# Fitting a minibinder to the helices of a sugar transporter subunit

A leucine sits in the middle of a greasy helical stretch on subunit IIA of the PTS lactose/cellobiose transporter, with more hydrophobic residues beside it and charged ones farther out. That surface was the target for an 81-residue helical minibinder. All structures and binding outcomes here are computational predictions, and nothing was measured.

Target sequence: MSFQIITEAGTAKSDAMEALYAAKDGNYDLAKEKMKSANETIGKASHAHFEVIQKEAQGEQLEFKVLFLHAEDQLLTTQTLILLVEELIAVHKKIDSK

Starting binder: PDIETIKKIVDNAPLPEDLRIILKSIIERVIKAAKKDKDDAKKILKYLGKPFKKLAKRYPRNRKIFDQILKIIEELLKEIA

Co-folded model of the target and the binder:
Amino acid sequence: MSFQIITEAGTAKSDAMEALYAAKDGNYDLAKEKMKSANETIGKASHAHFEVIQKEAQGEQLEFKVLFLHAEDQLLTTQTLILLVEELIAVHKKIDSK
Amino acid sequence: PDIETIKKIVDNAPLPEDLRIILKSIIERVIKAAKKDKDDAKKILKYLGKPFKKLAKRYPRNRKIFDQILKIIEELLKEIA
């Protein structure tokens, strides 16, 4: 589960960065496609993270606690990055429409 | 506004490197806007801050990161004023 979180967060981050670069180039259709992919992928990471939390709450012993802490950090950072990129794309559109 | 001071605010922020890089991209656009119309640059920064105010309240575990982004936005607003 922790490796899934890390892998999917990394993929979502890559897509979000590609979306930002597309928006900086004025390609808002590509930016929209990449943000859709990023949001779908981070949703999978969030789901995997929630399943680990549910199992621990049910009394299951968490294996590889240090790896899970790293996965949580990656998830949090990537979720924040995606939110920031969404707002930055909106700002680029606003500036370009002037 | 002093462009080098604005860049230092972001470079010195206690944020993960990826977030710092992303913030730098918007700062370049804000600086360009501020040279033409300071009020427009202020509106852009205030617009950017709104979702992070909500997220900081909703996700206390993550509040440190959101508060740092909001602090950067506040410092940028003061520099443009």
């Amino acid at each position: 589960m922790s490796f899934q979180i890390i892998t999917e967060a990394g993929t979502a981050k890559s897509d979000a960065m590609e979306a930002l670069y597309a928006a900086k180039d004025g390609n808002y259709d590509l930016a929209k496609e990449k943000m859709k992919s990023a949001n779908e992928t981070i949703g999978k990471a969030s789901h995997a993270h929630f399943e680990v939390i549910q199992k621990e709450a049910q009394g299951e012993q968490l294996e590889f606690k240090v790896l899970f802490l790293h996965a949580e950090d990656q998830l949090l950072t990537t979720q924040t990055l995606i939110l920031l990129v969404e707002e930055l794309i909106a700002v680029h559109k606003k500036i370009d429409s002037k | 506004p002093d462009i080098e001071t604005i860049k230092k605010i972001v470079d010195n922020a206690p944020l993960p490197e990826d977030l710092r890089i992303i913030l730098k991209s918007i700062i370049e656009r804000v600086i360009k806007a501020a040279k033409k119309d300071k009020d427009d640059a202020k509106k852009i920064l205030k617009y950017l801050g709104k979702p992070f105010k909500k997220l900081a309240k909703r996700y206390p575990r993550n509040r440190k990161i959101f508060d740092q982004i909001l602090k950067i936005i506040e410092e940028l607003l003061k520099e443009i004023a």

The leucine is the target's L84. In the starting model, the binder's I22, L23 and F52 gathered around it, while the binder's D18, D40 and R61 formed salt bridges toward the edges of the site. Each trial mutated the working design, meaning the best binder so far, and was compared with it. All mutations are in the binder.

## Trial 1: F66→Y

F66→Y gave a predicted loss in binding. F66, on the binder's helix 4, had rested against the target's T80, and the mutant could not be placed on the target reliably. Tyrosine adds only a hydroxyl, which may have been costly to bury without a hydrogen-bond partner.

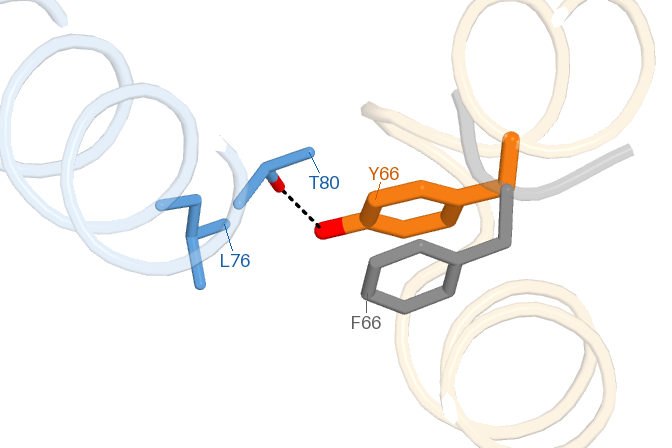
F66→Y near the target's L76 and T80, with the old side chain in gray, the new one in orange and target residues in blue. Here and below, any dashes link polar atoms that lie close in one sampled model; only those that persist from model to model count as bonds in the text.

## Trial 2: I26→V + P51→L + N62→H

The result of I26→V + P51→L + N62→H was a predicted loss. I26 on helix 2 had touched the target's L88 and V91, P51 on helix 3 had met its E87, and the loop residue N62 had lain against its L76. Valine shortens a hydrophobic contact, while the other mutations add bulk. The new binding geometry was uncertain, and their effects cannot be separated.

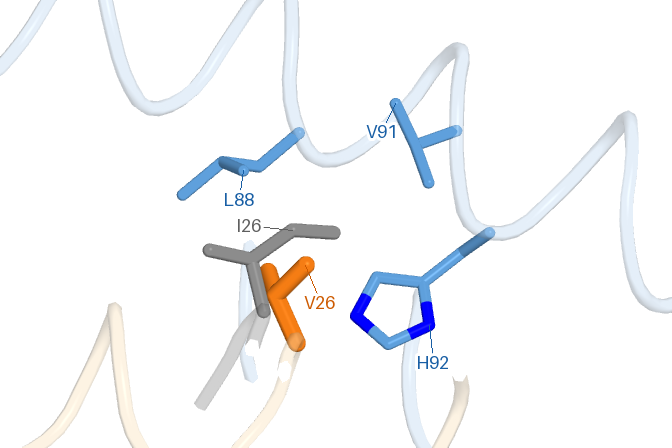
I26→V beside the target's L88, V91 and H92.

## Trial 3: S25→A + F52→D + N62→D

S25→A + F52→D + N62→D brought a large predicted loss. S25 had only grazed the target, but F52 had covered the target's L84 and N62 had touched its L76. Putting negative charges beside those leucines is a plausible cause, although no mutation was tested alone and the model offered no dependable arrangement.

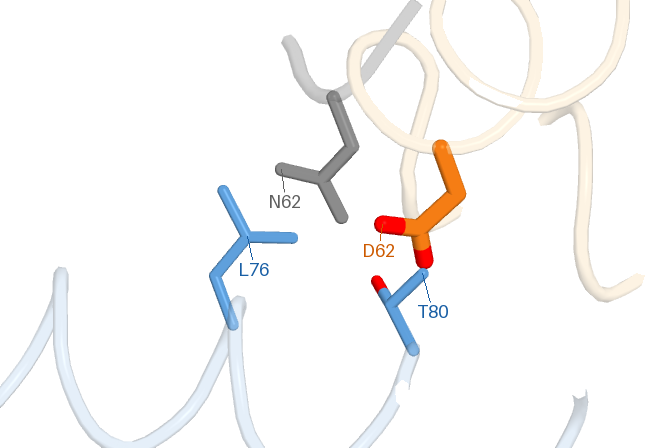
N62→D near the target's L76 and T80, with the variant laid onto the earlier design's pose.

## Trial 4: L23→H

On its own, L23→H caused a large predicted loss. L23 on helix 2 had pressed against the target's L84, and with histidine the complex became uncertain. A flat, polar ring is probably a poor substitute for leucine in the hydrophobic middle of the interface.

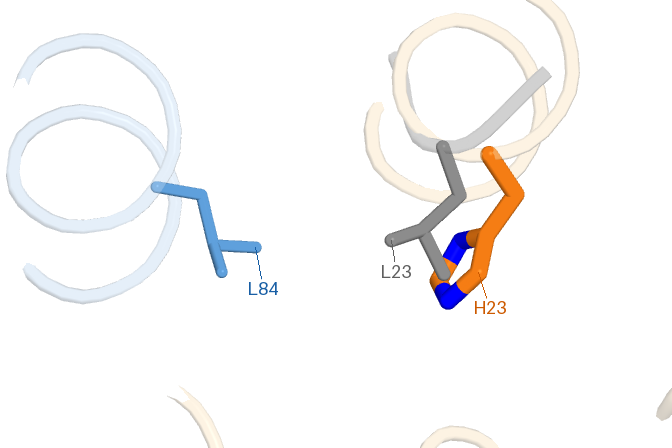
L23→H next to the target's L84.

## Trial 5: P16→S + L55→I + F66→H

A predicted loss followed P16→S + L55→I + F66→H. The original residues had touched the target's T77, L83 and T80, respectively. Serine loosens a loop, isoleucine branches closer to the backbone of helix 3, and histidine makes position 66 more polar. Any could have contributed, and the mutant's contacts were too uncertain to read.

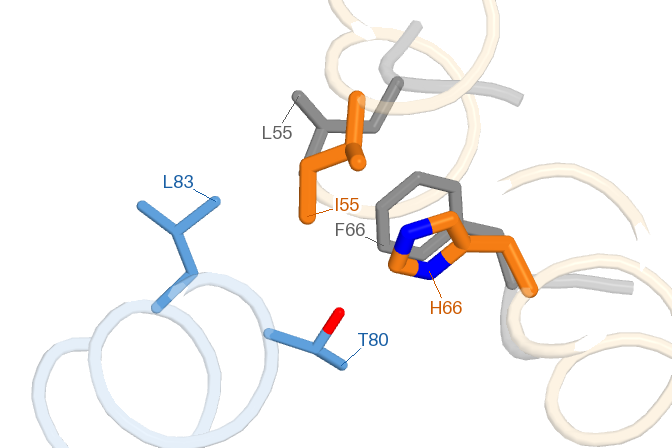
F66→H and L55→I with the target's T80 and L83.

## Trial 6: D18→H

D18→H came out as a predicted loss. D18 on helix 2 had formed a salt bridge with the target's K13. No trustworthy placement emerged for the mutant, but histidine cannot offer lysine a negative charge, so losing that pairing is the likely explanation.

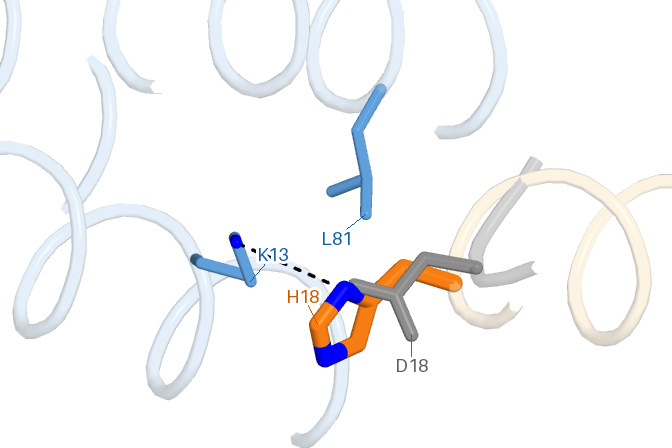
D18→H near the target's K13 and L81.

## Trial 7: D40→E + R61→F + F66→N

Together, D40→E + R61→F + F66→N produced a predicted loss. D40 on helix 3 had paired with the target's K98, the loop residue R61 had paired with its E72, and F66 had touched its T80. Glutamate keeps the charge at a longer reach, whereas the other mutations remove a positive charge and a hydrophobic ring. The complex was too uncertain to show which mattered.

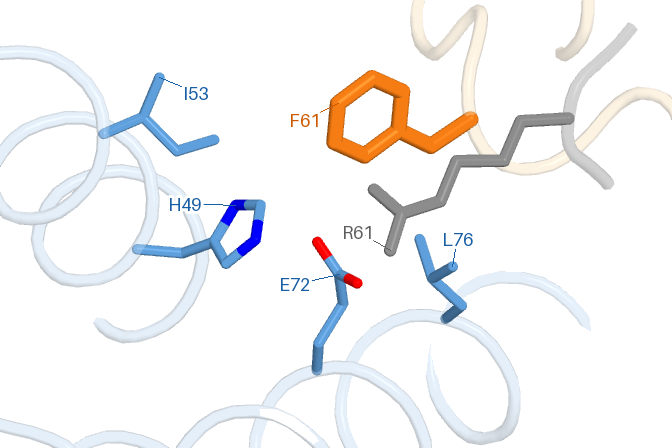
R61→F among the target's H49, I53, E72 and L76.

## Trial 8: I22→F

With I22→F, the predicted loss was large. I22 on helix 2 had nestled among the target's M17, L20, L81, L84, V85 and L88, and the mutant found no convincing fit. Phenylalanine is hydrophobic too, so the problem was probably size and shape: a rigid ring may not fit this enclosed space.

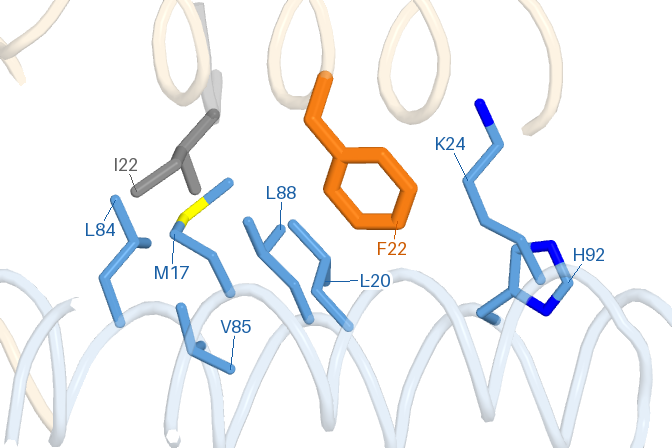
I22→F surrounded by the target's M17, L20, K24, L84, V85, L88 and H92.

## Trial 9: R61→L

R61→L led to a predicted loss. Leucine cannot reproduce the arginine's salt bridge to the target's E72, and the mutant's position on the target was unresolved. This single mutation suggests that the acidic edge of the site is better served by a positive charge than by a hydrophobic side chain.

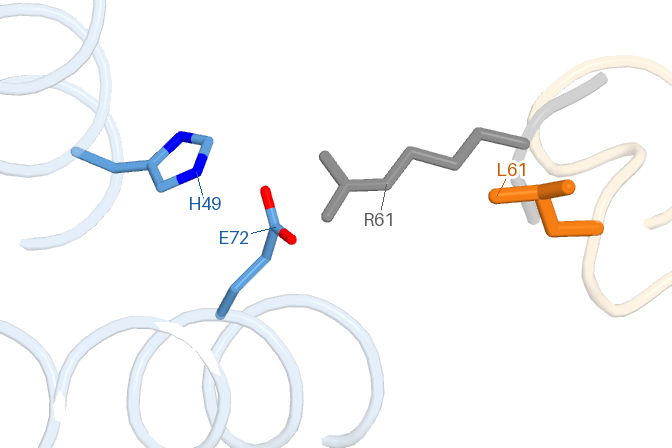
R61→L near the target's H49 and E72.

## Trial 10: G49→K

The outcome of G49→K was a predicted loss. G49 on helix 3 had made no consistent contact with the target, and the mutant could not be placed reliably, so contacts do not explain the result. A long, charged side chain may have disturbed the binder's own fold.

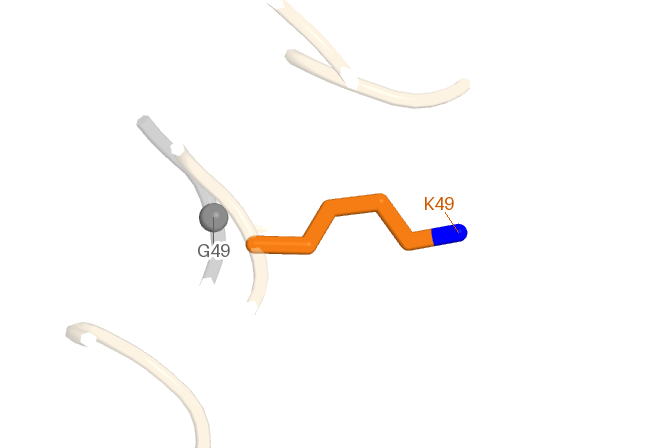
G49→K with the variant laid onto the earlier design's pose, where no target residue is close enough to be drawn.

## Trial 11: I26→L + Y59→H + I65→F

I26→L + Y59→H + I65→F gave a predicted gain. At position 26, leucine kept contact with the target's L88 but let go of its V91. In the loop, H59 reached the target's L76, where tyrosine had made no lasting contact. On helix 4, F65 covered the target's T77 as well as the T80 that isoleucine had touched.

The binder also settled differently. Its D40 now paired with the target's K94, and its R29 met L88 while giving up a hydrogen bond to H92. Its I22 drew away from the target's L20 and L81. Broader coverage around the target's L76 and T77 may have helped, but no single mutation can take the credit. All three were carried into the working design.

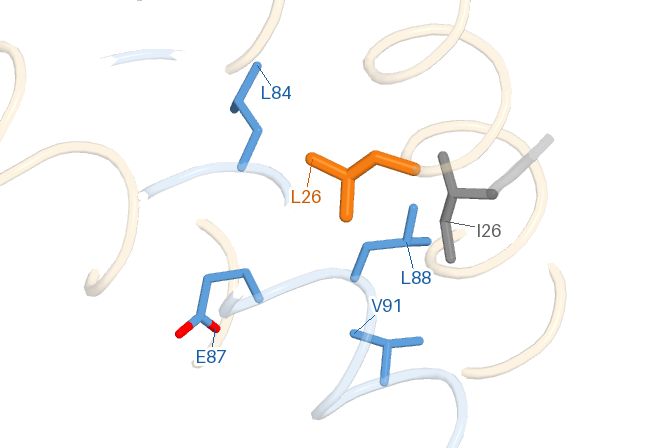
I26→L near the target's L84, E87, L88 and V91.

## Trial 12: I22→V

I22→V delivered a large predicted gain. Valine kept the isoleucine's contacts with the target's M17, L84 and V85, and restored one with L81. Elsewhere, the binder's S25 gained a hydrogen bond to the target's K24, and its R61 gained one to the backbone of the target's L69. Some contacts lapsed, including the binder's P16 with the target's T77.

Removing one carbon probably let helix 2 seat more snugly. That reading also fits the result with phenylalanine in trial 8: this space seems to reward a small hydrophobic residue. V22 joined the working design.

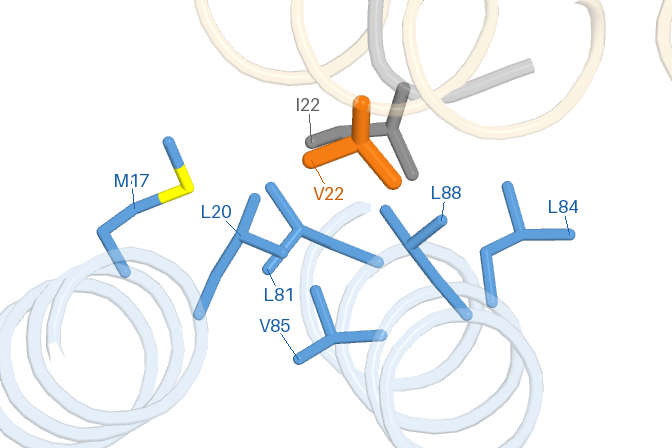
I22→V among the target's M17, L20, L81, L84, V85 and L88.

## Trial 13: D40→E + F65→G + F66→K

A large predicted loss came with D40→E + F65→G + F66→K. D40 had paired with the target's K94, F65 had covered its T77 and T80, and F66 now lay against its L76. Glycine removes a ring and tends to weaken a helix, while lysine puts a charge beside a leucine. Those seem the harsher changes, but the geometry was uncertain and a cost from glutamate cannot be excluded.

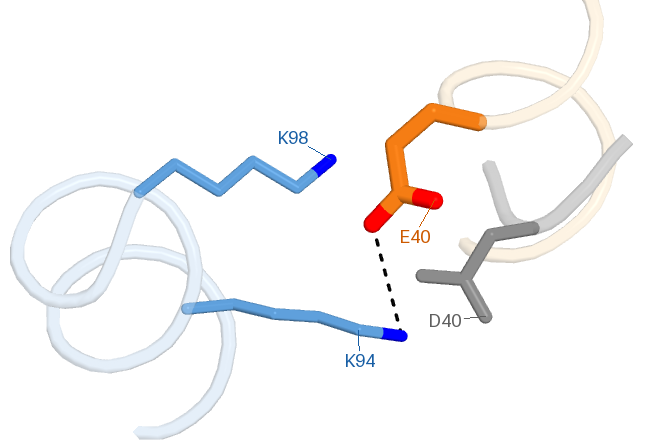
D40→E near the target's K94 and K98.

## Trial 14: L19→E

L19→E resulted in a large predicted loss. L19 on helix 2 had sat against the target's T80 and L81, and the mutant had no well-defined placement. Glutamate would probably have to shed water there with no positive partner to compensate.

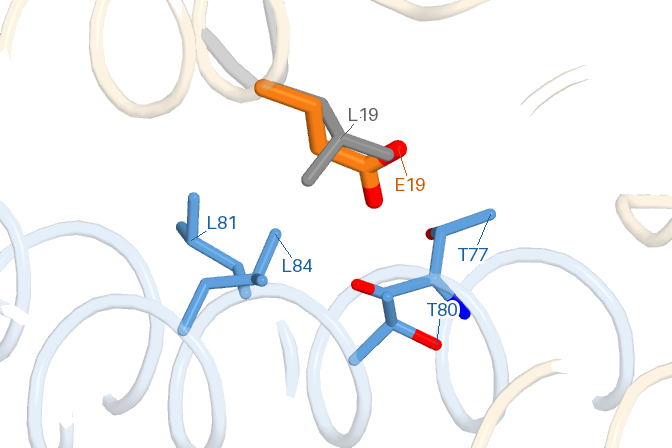
L19→E beside the target's T77, T80, L81 and L84.

## Trial 15: S25→D + L48→F + N62→M

For S25→D + L48→F + N62→M, the predicted loss was large. On helix 2, D25 replaced serine's hydrogen bond to the target's K24 with a salt bridge, and added a hydrogen bond to its H92. On helix 3, F48 touched the target's L84 and E87, as leucine had. M62 stayed beside the target's L76 but lost asparagine's hydrogen bond to D73.

The binder's D18 also lost its salt bridge to the target's K13, and its L19 left T80. Extra bulk at 48 or the missing hydrogen bond at 62 could have unsettled the interface.

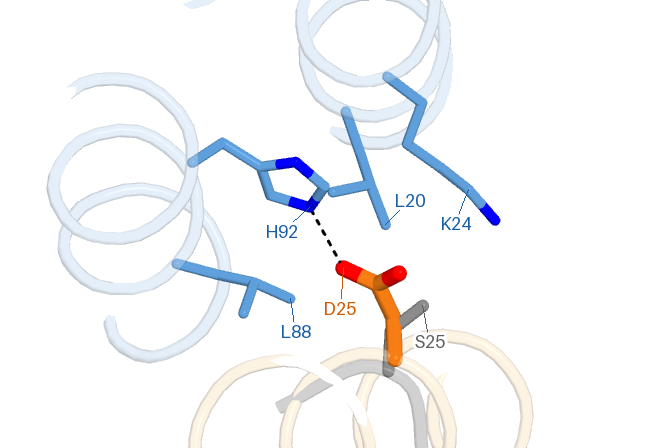
S25→D with the target's L20, K24, L88 and H92.

## Trial 16: S25→L + F52→Y + F65→Y

S25→L + F52→Y + F65→Y registered a large predicted loss. L25 touched the target's Y21, giving up serine's contacts with K24 and L88. Y52 hydrogen-bonded to the backbone of the target's L84 and touched E87, but left the T80 and L83 that phenylalanine had covered. Y65 traded the target's T77 for L76.

The binder moved as a whole, and its L23 came away from the target's L84. The new hydrogen bond apparently did not repay the disrupted hydrophobic fit, though the blame cannot be pinned on one mutation.

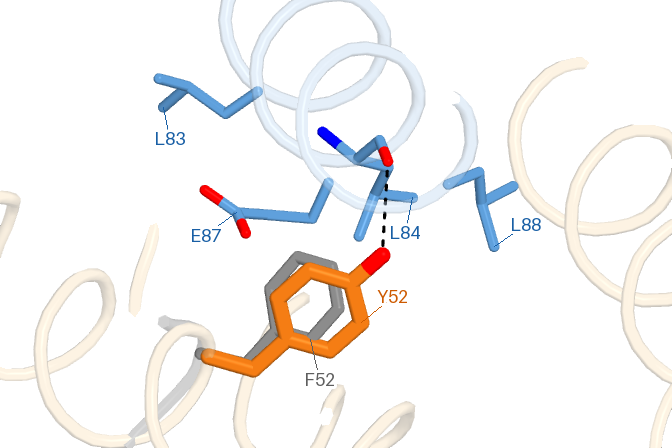
F52→Y near the target's L83, L84, E87 and L88, with the old binder laid onto the new pose.

## Trial 17: S25→D

S25→D alone left predicted binding essentially unchanged. Aspartate again formed a salt bridge with the target's K24 and a hydrogen bond with its H92, while the binder's A33 lost touch with the target's I95. The new polar contacts may only have repaid the cost of taking a charge out of water. This also points to L48→F, N62→M or the combination as the trouble in trial 15. The working design kept serine.

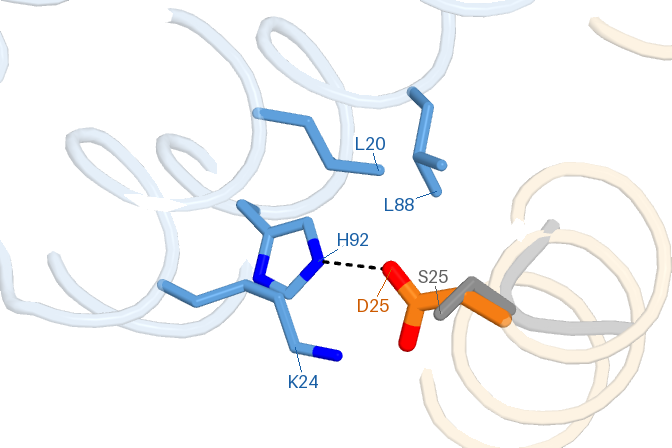
S25→D beside the target's L20, K24, L88 and H92.

## Trial 18: D40→N

D40→N ended in a predicted loss. Aspartate had formed a salt bridge with the target's K94, whereas asparagine only brushed that lysine. The two side chains are nearly the same size, so the negative charge was probably what counted.

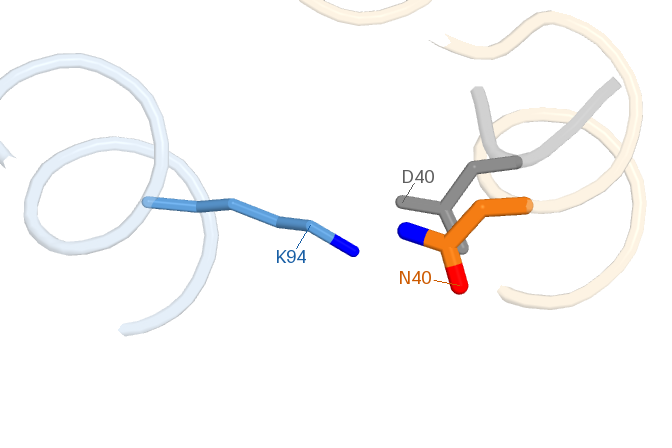
D40→N next to the target's K94.

## The resulting binder

The best design was the one from trial 12, carrying I22→V + I26→L + Y59→H + I65→F. It showed a large predicted gain over the starting binder, and its interface was modelled with confidence.

Final binder: PDIETIKKIVDNAPLPEDLRIVLKSLIERVIKAAKKDKDDAKKILKYLGKPFKKLAKRHPRNRKFFDQILKIIEELLKEIA

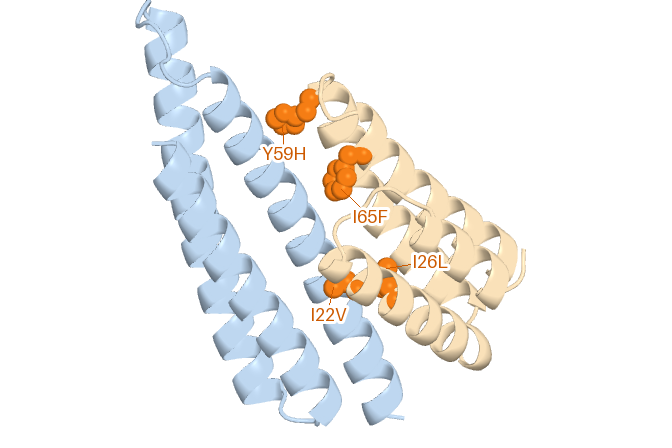
The whole final complex, with the target in pale blue, the binder in pale orange and side chains that differ from the start as orange spheres.

## What this target wants

The predictions favor a closely fitted hydrophobic center. The binder's position 22 does best with a small valine among the target's M17, L81, L84 and V85. Its L19 and L23 supply nonpolar surface against the target's T80, L81 and L84, with L48 and F52 also covering L84. Avoid a large ring at 22, a charge at 19 or a polar ring at 23.

Farther along the site, the favored binder sets L26 against the target's L88, H59 against L76, and F65 against T77 and T80, although these were only tested as a group. Phenylalanine remains the preferred choice at the binder's position 66, where even tyrosine brought a predicted loss.

At the edges, the models favor complementary charges: the binder's D18 for the target's K13, D40 for K94, and R61 for E72 and D73. Avoid neutralizing them. The binder's position 25 tolerates serine or aspartate, while position 49 is best left without a lysine. An added salt bridge or hydrogen bond did not by itself ensure a predicted gain, so preserve the central fit first.